# Nanobody design against a Bifidobacterium GIY-YIG domain-containing protein

Target, a GIY-YIG domain-containing protein from Bifidobacterium: MTISFPRIIFPLELFGHYRENDKASWKNTLSRQQGVYVITNTDNGKLYVGSATGRNGIYQRWQDYIRDGHGNDTGLIAIVKQHGLEYVQAHFRYTLLEHYDFTVPKDVVLARESYWKETLDTRKHGYNGN

Starting nanobody, with both chains numbered sequentially rather than by an antibody scheme: QVQLQESGGGLVQAGGSLRLSCAASGRTSSTKVMGWFRQAPGKEREFVATVLRKISSIVYADFVKGRFTLSRDNAKNMVYLQMNSLKPEDTAVYYCGASLSYANFVAPSSYNYWGQGTQVTVSS

This is the structural model for those sequences.
Amino acid sequence: MTISFPRIIFPLELFGHYRENDKASWKNTLSRQQGVYVITNTDNGKLYVGSATGRNGIYQRWQDYIRDGHGNDTGLIAIVKQHGLEYVQAHFRYTLLEHYDFTVPKDVVLARESYWKETLDTRKHGYNGN
Amino acid sequence: QVQLQESGGGLVQAGGSLRLSCAASGRTSSTKVMGWFRQAPGKEREFVATVLRKISSIVYADFVKGRFTLSRDNAKNMVYLQMNSLKPEDTAVYYCGASLSYANFVAPSSYNYWGQGTQVTVSS
Repeated sequence: MTISFPRIIFPLELFGHYRENDKASWKNTLSRQQGVYVITNTDNGKLYVGSATGRNGIYQRWQDYIRDGHGNDTGLIAIVKQHGLEYVQAHFRYTLLEHYDFTVPKDVVLARESYWKETLDTRKHGYNGN
Repeated sequence: QVQLQESGGGLVQAGGSLRLSCAASGRTSSTKVMGWFRQAPGKEREFVATVLRKISSIVYADFVKGRFTLSRDNAKNMVYLQMNSLKPEDTAVYYCGASLSYANFVAPSSYNYWGQGTQVTVSS
């Protein structure tokens, strides 16, 4: 039996606020972790699975989403171009699925990203084109 | 394969509270999404709140956040909707739904199983 880690849902709005009020603890934690996460569009029920494997961890990756709405992900760029940044800010929610320290090889994290894309069917019914 | 039965509806004054229950039976382990929709007379069934079971994520429609809370009791195969600060606009038949897919979980057409509904009436 796999015990699930606590799933933290950070609405884009809440994530920014939470960061400011508990900044040192959460920034340090999220900057030191790789992870796999899901973005939920609450307007239409579509999902996007992504991962953060860069050296500044989950924190930097989610900062990218906060800044431009899409983090340069092709499927999300189209949404921002069609509906604007304000739409993404209102409707996107971010859920951390798995997290790892940086001793875990990047390939392991990417394999978990693929597992969640399949499990949540985001290639067919979400924003993960591939 | 999955049967859903709602309860807990009724008449309540504006500002009041109700707790809706949905009992699930049958092959409940096959469902990926479970949640609540509502339908007022002459309107389409609309998304209220749902849980994505594999990730235990709960999603609320924008209009009900802060007032409604969805929760689960997995041992009893129950899903609950605690509704607080009720308004006359919340008057509707509330349906429990379950889906075998994560696709478009805010759309009623994506749900495979429905209960028969429970009436919620909020008087001013």

All structures and binding changes here came from a computational model that scored predicted interfaces, and none was measured.

## CDR2 and the surface around target W116

Step 1 made the replacement I55L in CDR2, and the prediction came out worse than for the starting design, which served as the first template. I55 had rested against target R7, L97 and W116, with a backbone hydrogen bond to R7. With leucine, the model could not place the binder reliably. Leucine is similarly hydrophobic but branches farther from the backbone, so shape probably mattered here.

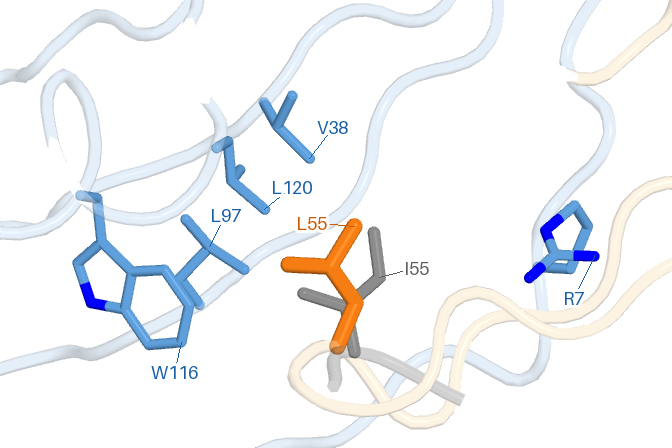
I55L near target R7, L97 and W116, with the old side chain in gray, the new one in orange and target residues in blue. In every panel, a dashed line is a polar contact in that particular model; the discussion ignores those that don't recur across predictions.

In step 2, K54G gave a likely poorer binder than the template. K54 had lain against target W116 and T119, and the glycine variant had no dependable binding arrangement. Removing the side chain presumably uncovered the tryptophan and may also have loosened the loop.

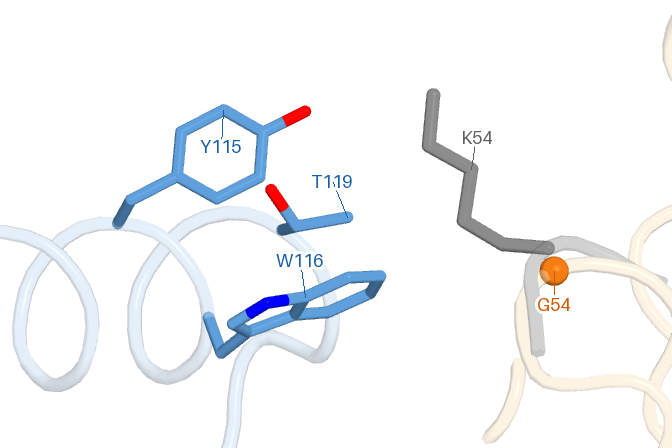
K54G beside target Y115, W116 and T119.

## CDR3 beside target K46

With N104E in step 3, predicted binding improved, and this variant became the template. The asparagine had only grazed target N44, G45 and K46, whereas glutamate settled against K46, plausibly helped by their opposite charges.

Elsewhere, binder K32 formed a salt bridge with target D121, I55 reached target L120, and Y102 reached target L47. Binder F105 lost touch with L47, and V106 with target G45. Some of the benefit may have come from this wider adjustment.

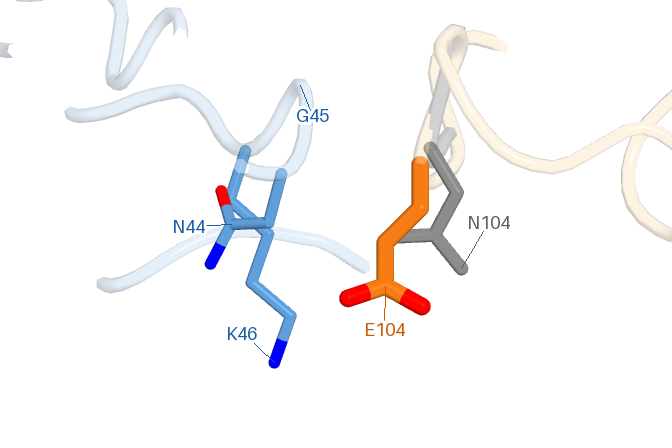
N104E beside target N44, G45 and K46.

## CDR1 and the CDR2 edge

Predicted affinity stayed about the same for T31I in step 4, and the template was unchanged. Neither side chain at this CDR1 position made lasting contact with the target, so the added hydrophobic surface apparently had nothing to cover.

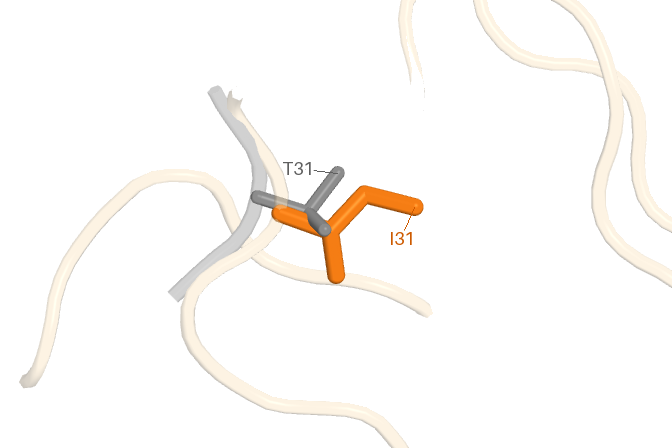
T31I, with no target residue close enough to be drawn.

Step 5, S57L in CDR2, was predicted to be better than the template and was carried forward. Serine had brushed target I9 and T95, while leucine brushed T40 and T95. Binder Y102 meanwhile lost contact with target L47 and T119. A larger nonpolar group may have suited the methyl-bearing threonines on the target's strands, but such light contacts did not clearly explain the gain.

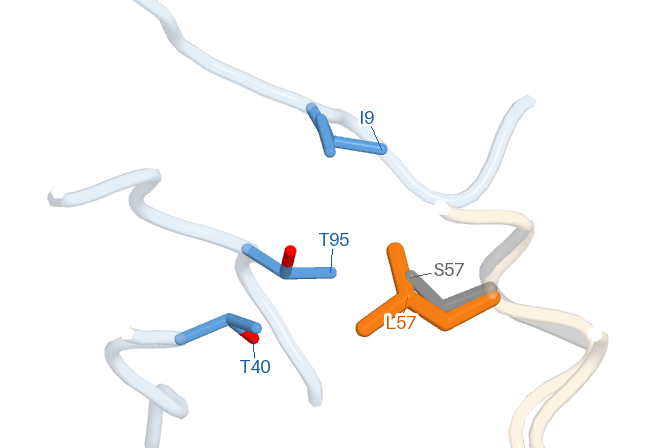
S57L near target I9, T40 and T95.

## Binder position 104 and target K46

In step 6, E104Q made a likely poorer binder than the template. Glutamate had leaned on target K46, but glutamine only skimmed N44, G45 and K46. Binder F105 regained target L47 and V106 regained G45, without making up the difference. Because glutamine is nearly the same size as glutamate but neutral, the comparison suggested that the negative charge was useful.

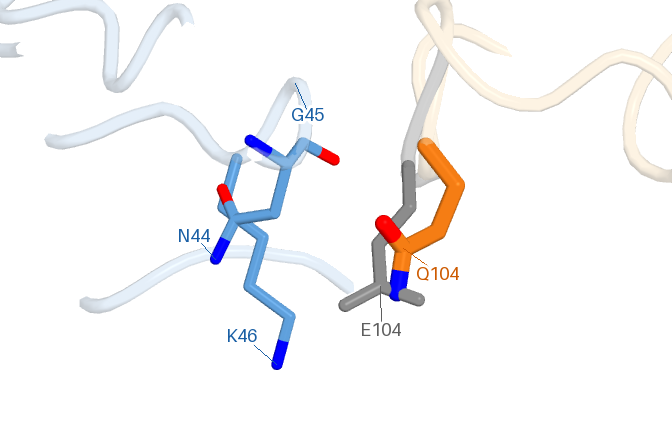
E104Q beside target N44, G45 and K46.

With E104R in step 7, modelled binding weakened sharply. Arginine lost the contact with target K46 and made only glancing contact with N44 and G45. Repulsion between positive side chains was a likely cause, and it fitted the order at this position: acid first, neutral amides next, base last. E104 stayed.

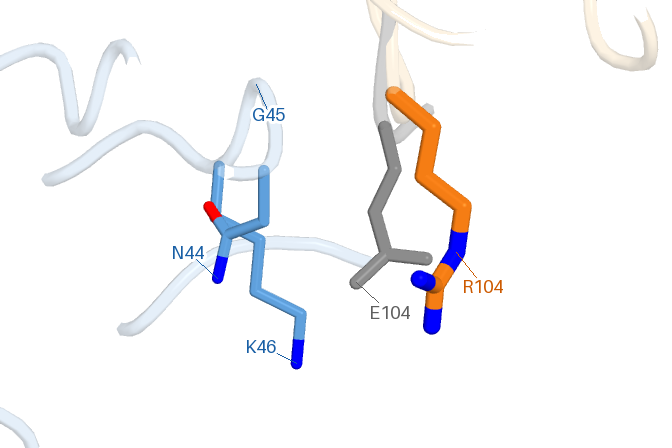
E104R beside target N44, G45 and K46.

## Hydrophobic contacts at target L120 and L47

Predicted affinity fell steeply for Y102G in step 8. This CDR3 tyrosine had sat against L120 on a target helix, and without it the model found no trustworthy complex. Glycine offered nothing to cover the leucine and probably made the loop more flexible.

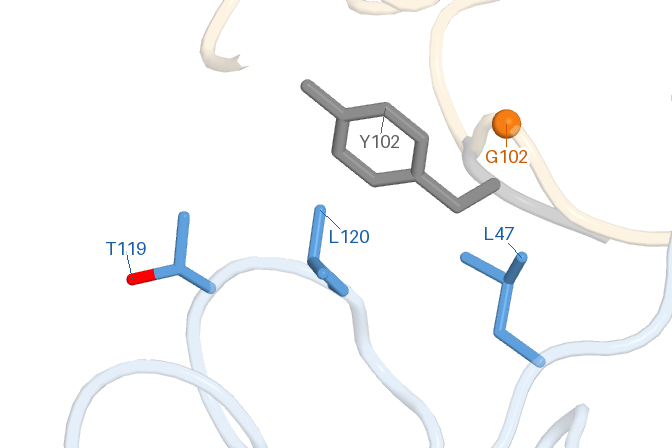
Y102G near target L47, T119 and L120.

Step 9, Y102M, was also computed to be far worse than the template. Methionine kept the contact with target L120 and added D121, but binder K54 came away from target W116 and F105 from target T40. Touching L120 was evidently not enough. The broad, rigid tyrosine ring may have helped seat both loops in a way that a flexible chain could not.

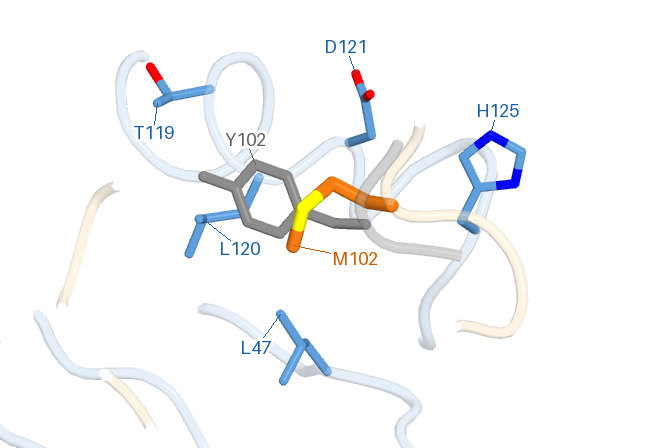
Y102M among target L47, T119, L120, D121 and H125.

In step 10, L52S in CDR2 gave a likely much poorer binder. L52 had nestled against target L47, and the serine variant could not be positioned with confidence. A small polar side chain presumably could not stand in for this pairing of leucines, which kept nonpolar surface out of water.

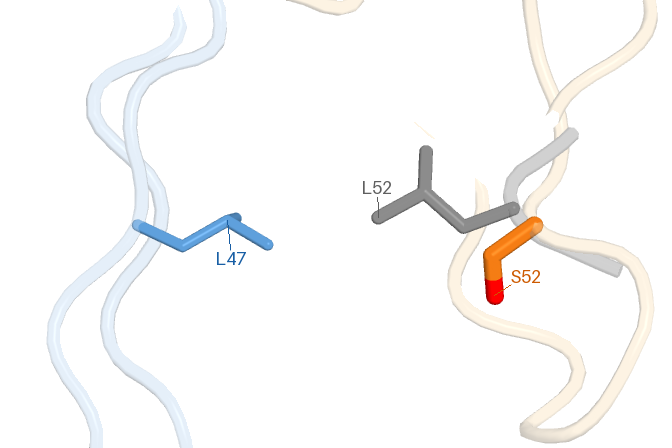
L52S opposite target L47.

## CDR3 over target G45

With F105Q in step 11, predicted binding weakened greatly. The phenylalanine had lain over target T40 and G45, where glycine's lack of a side chain leaves room for a flat ring. Glutamine stayed against G45 and formed a hydrogen bond to its backbone, but lost T40. The new bond apparently repaid little of the lost aromatic packing, perhaps because polar groups must shed water to pair.

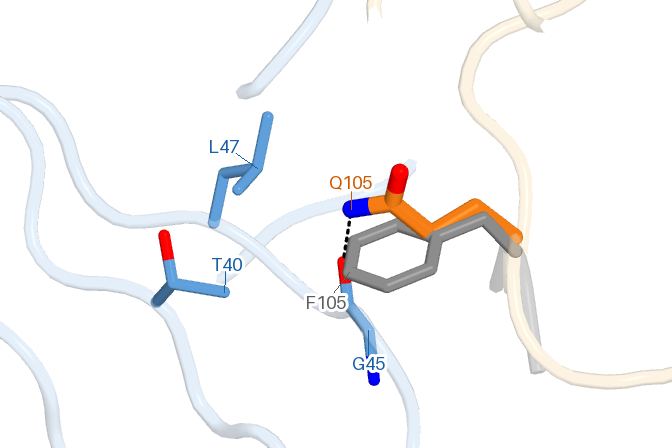
F105Q near target T40, G45 and L47.

Predicted affinity also dropped a long way for F105P in step 12. Proline retained target G45 but not T40, and the binder shifted on the target. Its compact ring lacked the reach of phenylalanine, and its constrained backbone may have reshaped CDR3.

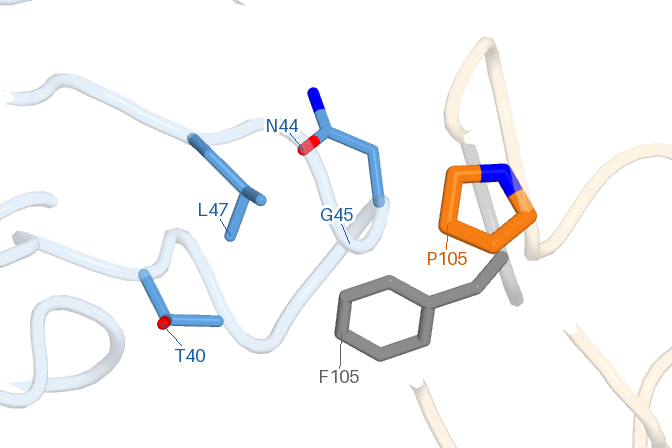
F105P near target T40, N44, G45 and L47.

Step 13 combined S101T/E104N/F105Y in CDR3 and was predicted to be far worse than the template. Position 101 traded a faint contact with target H125 for one with D121, and N104 lost the hold on target K46. Y105 lay against G45 and L47 instead of G45 and T40, with a hydrogen bond to the G45 backbone. Binder K54 gained a hydrogen bond to target Y115, and L57 closed on target T95.

Losing the glutamate probably contributed, given steps 3 and 6, but the blame could not be divided among the replacements. None was kept.

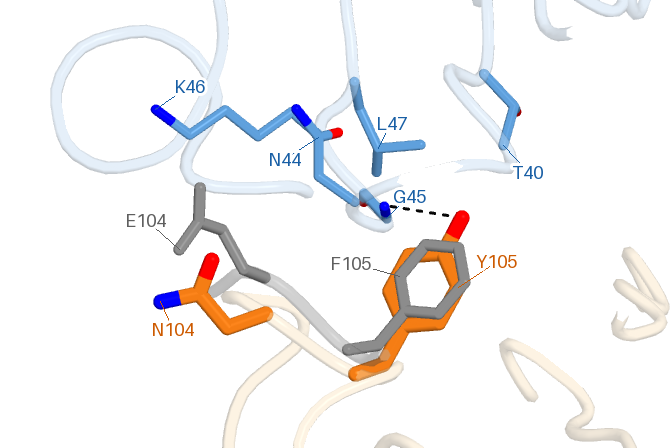
F105Y and E104N near target T40, N44, G45, K46 and L47.

## The target W116 contact and nearby binder positions

In step 14, R53L/K54L/S99A produced a likely better binder and became the template. Position 53 in CDR2 and position 99 in CDR3 had no stable target contact before or after. L54 kept the lysine's contact with target W116 but gave up T119. Binder L57 settled onto target T95, and F105 exchanged target T40 for L47.

Leucine may have suited the tryptophan by offering nonpolar bulk without a charge, consistent with the poor prediction for glycine there. The other replacements could have altered loop shape or overall charge, however, so the gain belonged to the set.

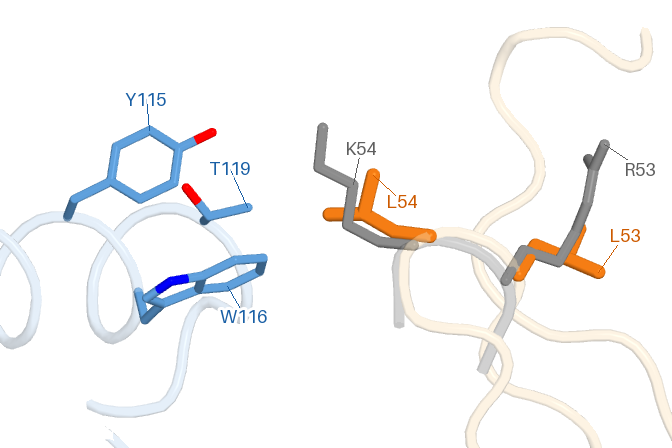
K54L and R53L near target Y115, W116 and T119.

## The binder's periphery

With T31I on this template in step 15, predicted binding held roughly steady, and the replacement was not adopted. Position 31 again stayed clear of the target. Binder L57 and F105 both picked up target T40, showing that contacts could appear without an evident benefit.

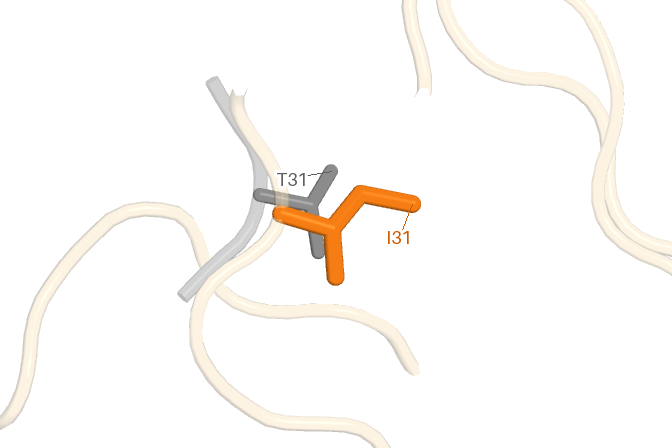
T31I, with no target residue within drawing range.

Predicted affinity was essentially unchanged for S56N/A107D/N112D in step 16, so the template stood. Position 56 in CDR2 and positions 107 and 112 in CDR3 had no persistent target contact in either version. Unlike E104, the new acidic groups appeared to have no partner.

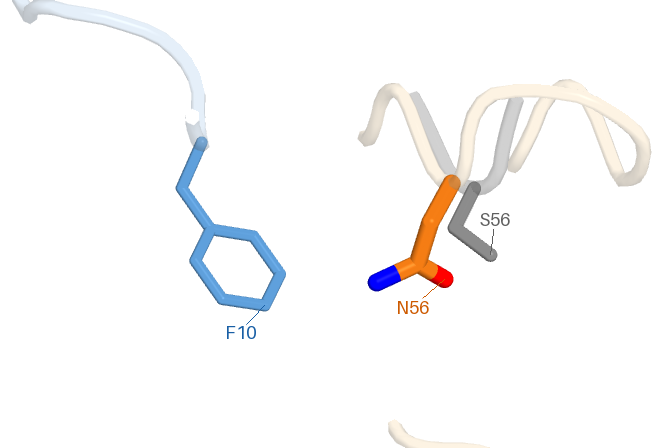
S56N near target F10.

Step 17, A107D alone, was computed to be about equivalent to the template and was not retained. Neither alanine nor aspartate engaged the target consistently, suggesting that negative charge had to be placed near a suitable residue to help.

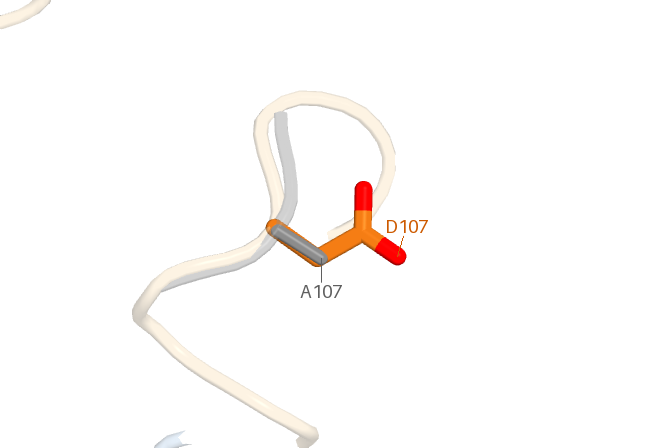
A107D, with no target residue near enough to be shown.

## The complex as a whole

The best design was the template from step 14, carrying R53L/K54L/S57L/S99A/N104E. It was predicted to bind far better than the starting nanobody, and its interface was modelled with confidence.

Its sequence: QVQLQESGGGLVQAGGSLRLSCAASGRTSSTKVMGWFRQAPGKEREFVATVLLLISLIVYADFVKGRFTLSRDNAKNMVYLQMNSLKPEDTAVYYCGAALSYAEFVAPSSYNYWGQGTQVTVSS

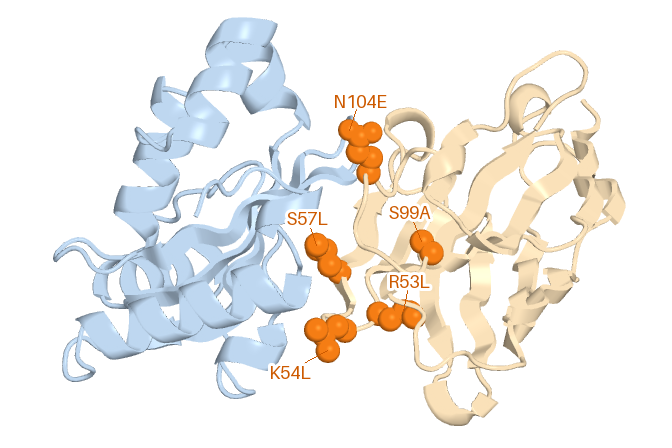
The whole final complex, with the target in pale blue, the binder in pale orange and side chains that differ from the start as orange spheres.

## What the target wanted from a binder

The predictions favored a largely hydrophobic interface built from CDR2 and CDR3. In CDR2, L52 met target L47, L54 met W116, I55 met L97 and W116, and L57 met T95. Nonpolar bulk suited these sites, with isoleucine preferred to leucine at 55, although L54 was only tested as part of a set.

In CDR3, the predictions favored tyrosine at 102 against target L120, phenylalanine at 105 over G45 and L47, and glutamate at 104 beside K46. Binder V59, A103 and V106 completed the interface at target T42, H125 and N44, respectively, but were never varied.

The changes to avoid, by these predictions, were stripping side-chain bulk from 52, 54 or 102, replacing either aromatic ring with a flexible chain, and putting proline at 105. A neutral amide at 104 was unfavorable, and a positive charge much more so. New hydrogen bonds did not rescue variants that had lost established contacts, and the replacements tried at peripheral positions 31, 56, 107 and 112 left predicted binding about where it was.